Designing a minibinder against TsaE

A binder for this site on TsaE, the tRNA threonylcarbamoyladenosine biosynthesis protein of a Gemmatimonadota bacterium, faces a mixed chemical problem. Tryptophan, proline and leucine side chains offer nonpolar surface to cover, but they lie among acidic residues that are costly to strip of water without a polar partner.

The target sequence is MYFPNQGIDGVSQEQLKLDEQGLREWGRWIGQTLKPPAVLGLVGSLGAGKSVLARAIGEGAGVEVTMPSPSFNLVFRYEADEGYEVVHLDLYRIESPDDLWELGWNELGAENEIIIVEWPEQAFGLMPPDHWLIHLTVIPESIELRDVRVEKIGSPNELVAFPISSSER

The starting design, a helical minibinder of 77 residues, is YEEPSEERRAELDAAVERFVEAYREFVASGRSRSRAGRKEYREELAVAPARLKKEMELTPDDIIYFDLVYQRRRAEV

This is the structural model for those sequences.
Amino acid sequence: MYFPNQGIDGVSQEQLKLDEQGLREWGRWIGQTLKPPAVLGLVGSLGAGKSVLARAIGEGAGVEVTMPSPSFNLVFRYEADEGYEVVHLDLYRIESPDDLWELGWNELGAENEIIIVEWPEQAFGLMPPDHWLIHLTVIPESIELRDVRVEKIGSPNELVAFPISSSER
Amino acid sequence: YEEPSEERRAELDAAVERFVEAYREFVASGRSRSRAGRKEYREELAVAPARLKKEMELTPDDIIYFDLVYQRRRAEV
């Protein structure tokens, strides 16, 4: 399984199917290759794998601590190997622009950082203009697998594709 | 979302420019290039958003407007 070329204006034309190990592998590869500044929005239901992918990205960037799921009233910042920060937040409990304001949302992207946002649809249209959306959808017939769809918004830095599966090579 | 009135936008733009100036000084001082400098900047601005919200009685639409304009203006620095 591999990640084909993205469409020019945002929505991926092909879906990938990954299990938890695949998400971990892809996340680590993303963390190793994604150049700051960068913003990733992770979309999916509870249990879809957003936190698994977020933690793997941190691992790939050289974050030395396990990244817990953030509380809704904190923005978690972690030092990466190359001296930039990985910023992880979860907007699940955001109910109004006031909540974003009190979270300190207006200062995100002020620095050269990689930002991982779970539940970006809760941001009231305030996601930075250049970002990726990664959609994770549970597959009812194969509950260990996720449909993964990647959507490009604006002109973010390149996001690495998942390595080609051995069955395809 | 409903864009604030022209008069309200002028007030919000002035507040945005104060935040942009703080960011410009942060970058120009070289503090943006070190972990310690970035932490110091965040601590200096820890209370500024809450103070602004109270002083201007920001509505949710004001907040959306402020953040959109601030993102754009900061990127120009």

All structures and effects described here come from comparing computed models of the complex, and none has been measured. Each trial alters the current lead, meaning the best design so far, which at first is the starting design.

1. I64T places a smaller, more polar side chain in binder helix 3, where Ile64 rests against the target's Pro97 and Leu126. The predicted effect is strongly negative. The variant has no reliable placement on the target, so its contacts cannot be read. A reasonable inference is that threonine covers this nonpolar patch poorly and brings a hydroxyl that is costly to bury.

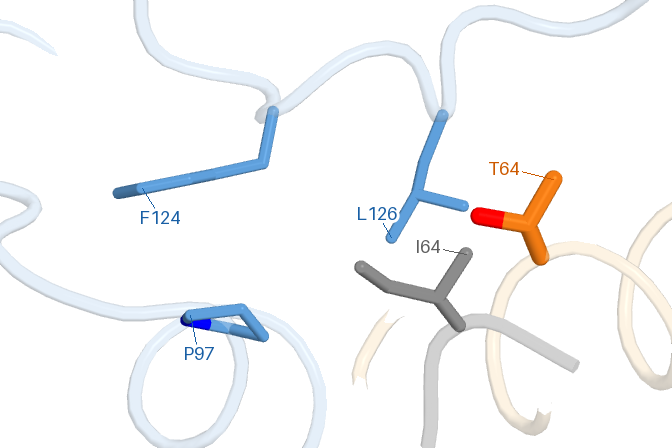
I64T is shown with target Pro97, Phe124 and Leu126, with the old side chain in gray, the new one in orange and target residues in blue. In every panel, a dashed line is a polar contact in that particular model; the description keeps to bonds found in a majority of the models.

2. L45R/P60W changes binder Leu45 in helix 2, which only grazes target Glu107, and Pro60 in helix 3, which lies against target Pro97. Predicted binding is essentially unchanged, and neither mutation is kept. Trp60 meets the target's Ser96 and Pro97 and hydrogen-bonds to Asp98, while Arg45 finds no lasting partner. The added contacts may be worth little, or the two mutations may offset each other.

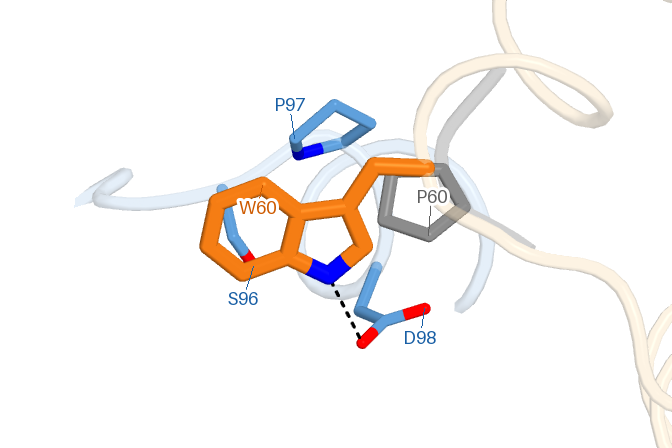
P60W is shown with target Ser96, Pro97 and Asp98.

3. L45A trims the same binder leucine, at the edge of target Glu107, to a methyl group. This is predicted to improve binding, and the variant becomes the current lead. Ala45 now sits against Glu107. Elsewhere, binder Asp67 gains a hydrogen bond to target Trp101 and binder Arg74 engages Glu107, while binder Tyr23 and Phe26 let go of target Ala110 and Glu111. The smaller side chain probably lets the helices settle closer around Glu107.

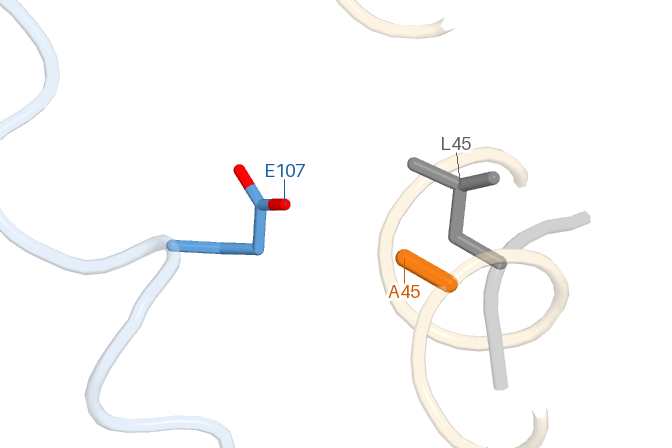
L45A is shown beside target Glu107.

4. Y41N/R42Y alters neighbors in binder helix 2. Tyr41 touches and hydrogen-bonds to target Glu107, while Arg42 forms a salt bridge with target Glu85 and lies against the like-charged target Arg77. The pair is predicted to impair binding severely, leaving no dependable model of the complex. Losing partners for both glutamates may outweigh any relief of charge repulsion, but the blame cannot be assigned to either mutation.

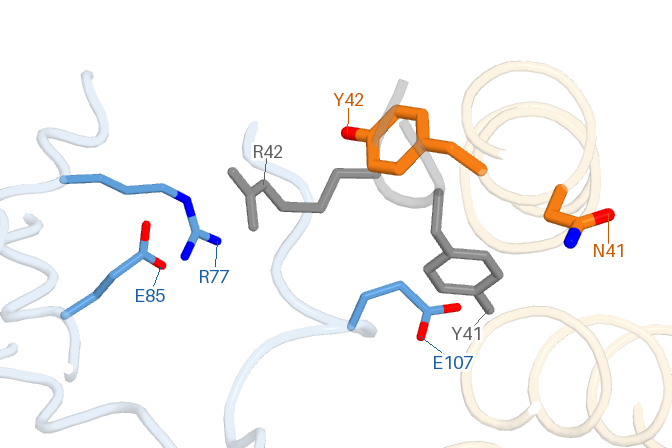
Y41N/R42Y is overlaid on the earlier design's pose, with target Arg77, Glu85 and Glu107.

5. F66W/R74Y acts on binder helix 3. Phe66 contacts target Trp101, and Arg74 hydrogen-bonds to the target backbone at Asn106, Glu107 and Leu108 while pairing with the charge of Glu107. The predicted effect is large and negative, and the binder's position becomes uncertain. Tyrosine cannot reproduce arginine's charge or its spread of hydrogen-bond donors, and tryptophan may crowd Trp101. Either change could be responsible.

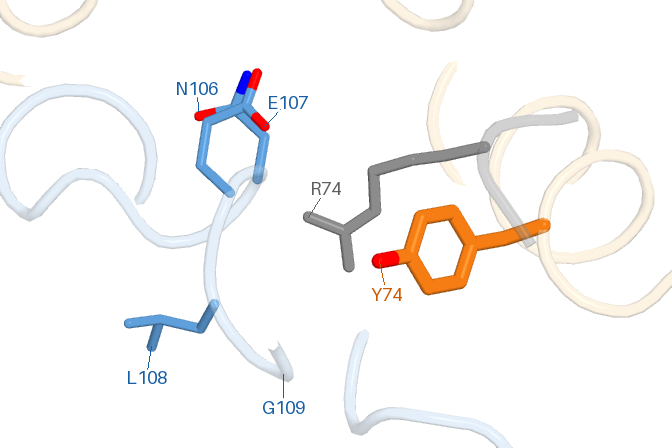
R74Y is overlaid on the earlier design's pose, with target Asn106, Glu107, Leu108 and Gly109.

6. Q71H replaces binder Gln71 in helix 3, which hydrogen-bonds to the backbone of target Leu126. This single mutation is predicted to impair binding greatly. No trustworthy arrangement of the complex emerges. Histidine can also form hydrogen bonds, but its rigid ring probably cannot put a donor or acceptor where the flexible glutamine does.

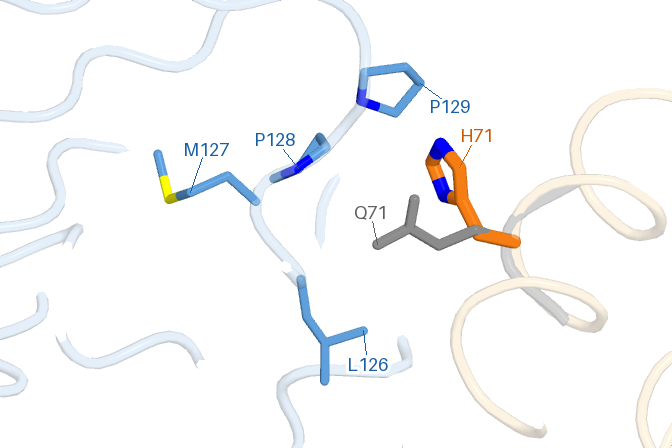
Q71H is overlaid on the earlier design's pose, with target Leu126, Met127, Pro128 and Pro129.

7. R35I/D67S removes opposite charges from the binder. Arg35 in helix 2 forms a salt bridge with target Glu79, and Asp67 in helix 3 touches target Trp101 and Leu126, hydrogen-bonding to the former. The predicted effect is positive, so both mutations join L45A in the current lead. Ile35 lies against target Glu79, Gly83 and Glu85, while Ser67 hydrogen-bonds to target Asn106 and still touches Leu126. Binder Ser32 also gains hydrogen bonds to target Glu111 and Asn112. Taking a carboxylate away from a nonpolar patch on an acidic target plausibly helps, although the trial does not separate the two mutations.

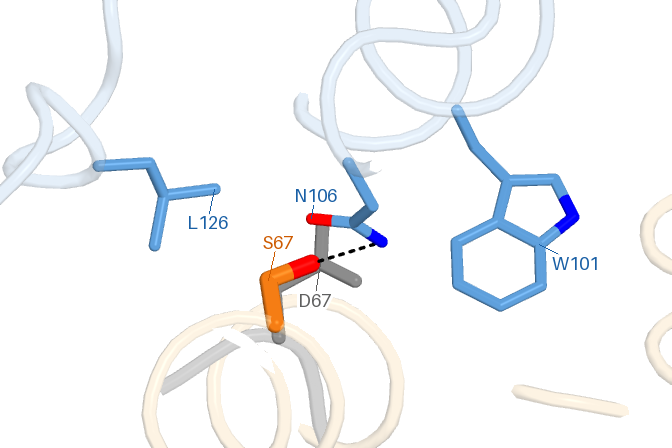
D67S is shown with target Trp101, Asn106 and Leu126.

8. P49R replaces a proline within binder helix 2 that touches target Trp101 and hydrogen-bonds to it through the binder backbone. The mutation is predicted to improve binding and is carried forward. Arg49 keeps those contacts, adds hydrogen bonds to the target backbone at Trp101 and Glu102, and forms a salt bridge with Glu107. Meanwhile, binder Tyr41 loses its hydrogen bond to Glu107, and binder Arg42 its salt bridge to target Glu85. Since polar contacts are partly traded, the benefit may come mainly from removing proline, which lacks the backbone NH that a regular helix needs.

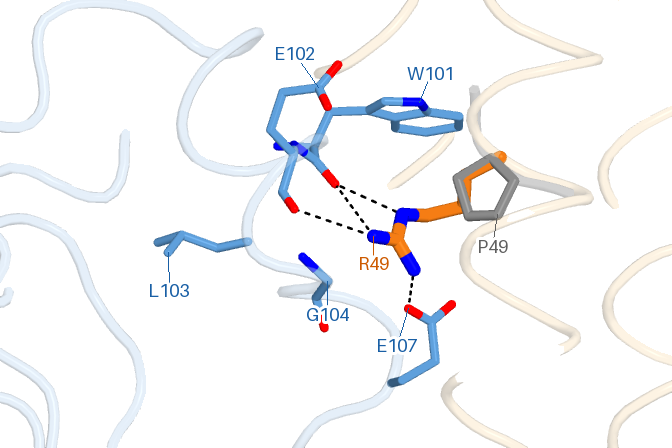
P49R is shown with target Trp101, Glu102, Leu103, Gly104 and Glu107.

9. G37N/R49W changes binder Gly37, a helix 2 residue with no stable target contact, and Arg49, which engages target Trp101, Glu102 and Glu107. The predicted effect is negative. Asn37 also finds no steady partner. Trp49 touches target Trp101, Asn106 and Glu107 and hydrogen-bonds to Glu107, but gives up arginine's salt bridge and its bonds to the target backbone. The bulky ring may fit awkwardly, though this trial alone cannot exclude a cost from Asn37.

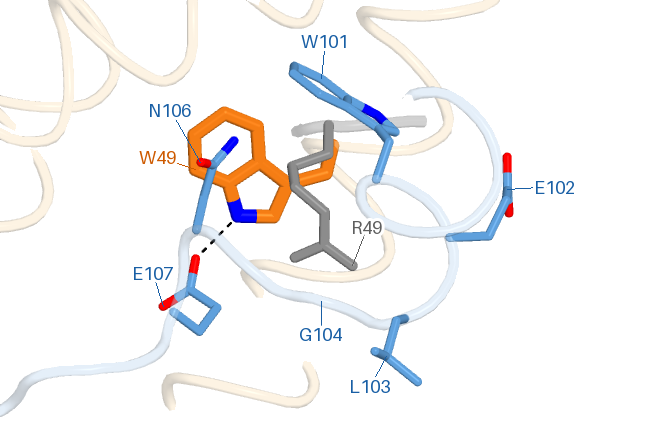
R49W is shown with target residues including Trp101, Glu102, Asn106 and Glu107.

10. S67M/L68Q alters adjacent residues of binder helix 3. Both touch target Leu126, and Ser67 also hydrogen-bonds to target Asn106. Predicted binding stays about level, so the current lead stands. Met67 spreads across target Leu100, Trp101, Trp105, Asn106 and Leu126, and Gln68 still reaches Leu126, but binder Arg49 loses its salt bridge. Wider nonpolar contact may balance the lost polar bonds. Like serine, methionine is uncharged, which fits the idea that position 67 does better without a carboxylate.

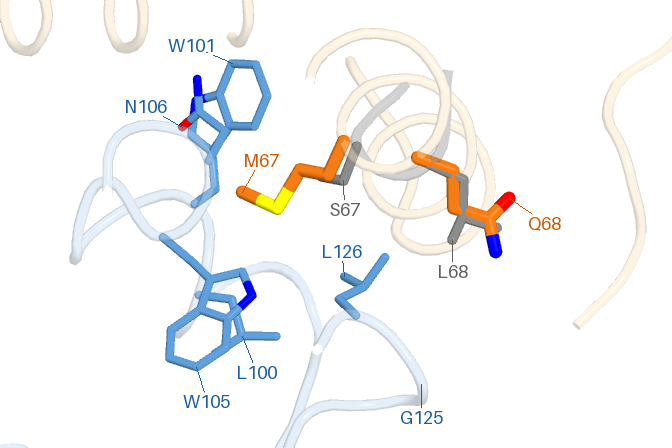
S67M/L68Q is shown with target Leu100, Trp101, Trp105, Asn106, Gly125 and Leu126.

11. S32N changes a binder loop residue whose side chain hydrogen-bonds to target Glu111 and whose backbone bonds to target Asn112. The predicted effect is neutral, and serine stays. Asn32 preserves the bond to Glu111 but not the one to Asn112, suggesting that either small polar residue serves here.

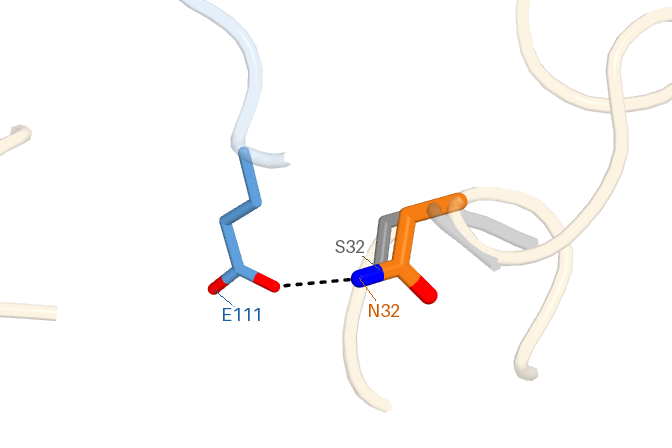
S32N is shown beside target Glu111.

12. R49S shortens the binder helix 2 arginine that bonds to the backbone of target Trp101 and Glu102 and pairs with Glu107. Binding is predicted to change little, and the current lead keeps Arg49. Ser49 retains only the packing and binder-backbone hydrogen bond with Trp101, while binder Tyr41 and Tyr70 hydrogen-bond to Glu107 and binder Arg42 pairs again with target Glu85. Serine thus makes the same contacts as proline yet matches arginine, which supports the inference that proline's removal matters more than arginine's charge.

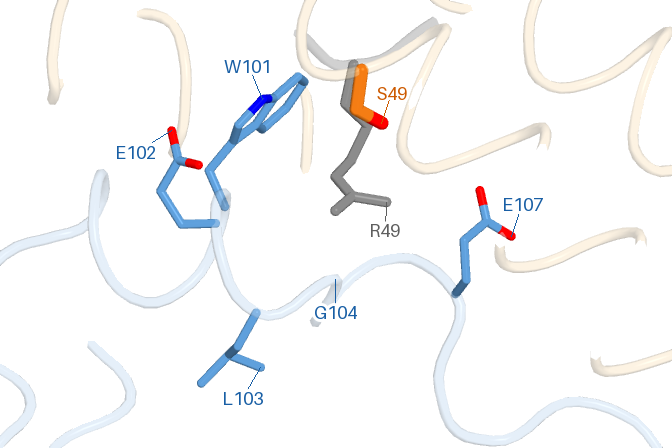
R49S is shown with target Trp101, Glu102, Leu103, Gly104 and Glu107.

13. F66M swaps the ring of binder Phe66, which leans on target Trp101 from helix 3, for a flexible nonpolar chain. There is no appreciable predicted effect, and the mutation is not adopted. Met66 also contacts Trp101, so this position appears to need nonpolar contact more than an aromatic ring.

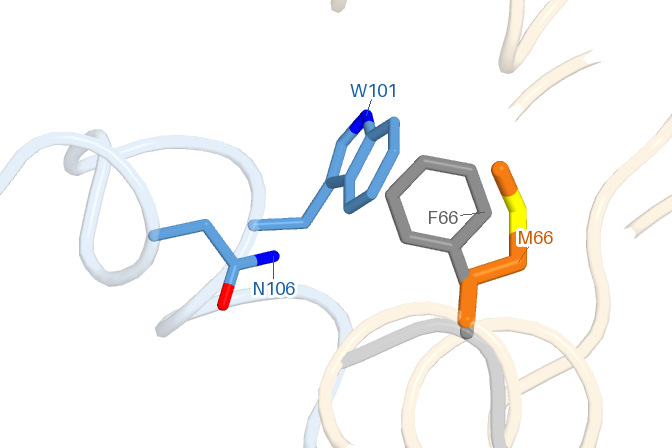
F66M is shown with target Trp101 and Asn106.

14. R38L replaces binder Arg38 in helix 2, which hydrogen-bonds to the backbone of target Gly83 and forms a salt bridge with Glu85. Predicted binding is about the same, leaving the current lead in place. Leu38 rests against target Asn112 and Glu113, binder Ile35 adds contact with target Gly83 and Tyr84, and binder Arg42 takes over the salt bridge. These neighbors seem to compensate for the missing arginine.

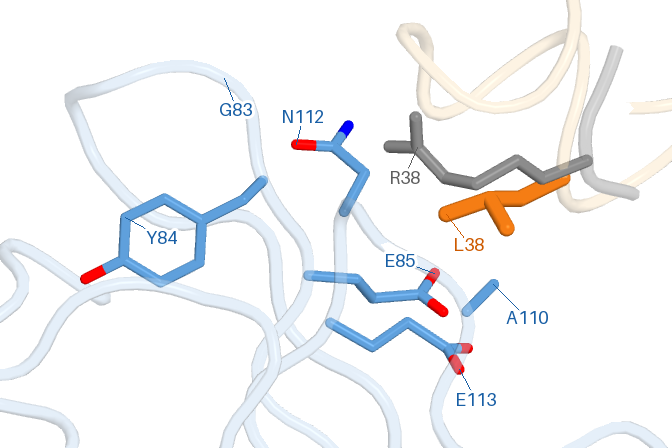
R38L is shown with target Gly83, Tyr84, Glu85, Ala110, Asn112 and Glu113.

15. R49W, now on its own, replaces the binder arginine that contacts target Trp101, Glu102 and Glu107. It is predicted to impair binding. Trp49 makes the same contacts as in trial 9, and binder Tyr70 and Arg74 gain hydrogen bonds to Glu107, so the contacts alone do not explain the loss. Because serine is tolerated here, tryptophan's rigid bulk is a likelier cause than the missing charge.

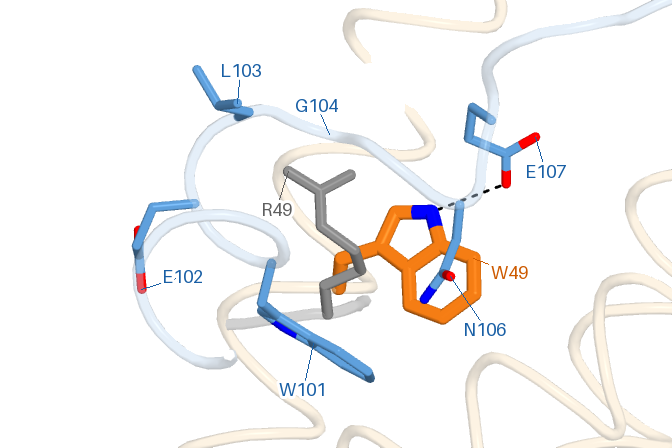
R49W is shown with target Trp101, Glu102, Leu103, Gly104, Asn106 and Glu107.

The best design overall carries R35I/L45A/P49R/D67S. It is predicted to bind far better than the starting design, and its interface is modelled with confidence.

Its sequence is YEEPSEERRAELDAAVERFVEAYREFVASGRSRSIAGRKEYREEAAVARARLKKEMELTPDDIIYFSLVYQRRRAEV

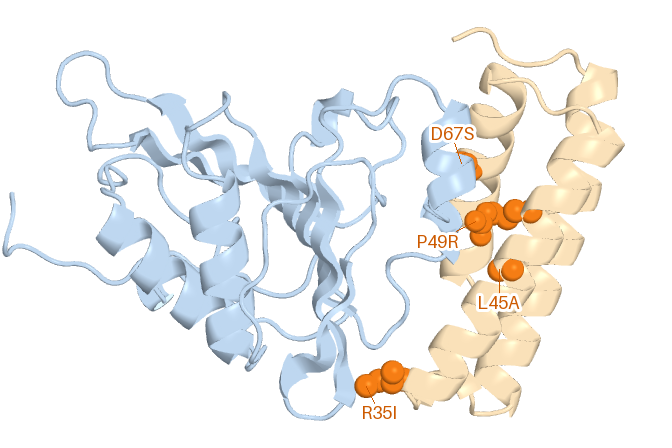
The final complex is shown with the target in pale blue, the binder in pale orange and the side chains that differ from the start as orange spheres.

The predictions favor a binder that covers the target's Trp101, Pro97 and Leu126 with nonpolar side chains. Binder Leu52, Leu58, Ile63 and Phe66 gather around Trp101, with methionine an acceptable substitute at 66, and Ile64 covers Pro97. Around this core, the models favor polar groups with the reach to meet the target backbone: binder Gln71 for Leu126, and binder Arg74 for Asn106 and Leu108. Binder Lys53 pairs with target Asp98 and Glu102, although no trial tests it.

Elsewhere on the binder, the predictions favor a small residue at 45, arginine or serine at 49, and isoleucine at 35 together with an uncharged residue at 67. Positions 32 and 38 allow some variation. The models argue against threonine at 64, histidine at 71, and proline or tryptophan at 49, as well as the paired mutations Y41N/R42Y and F66W/R74Y. At this site, a larger side chain that touches more of the target does not reliably improve predicted binding.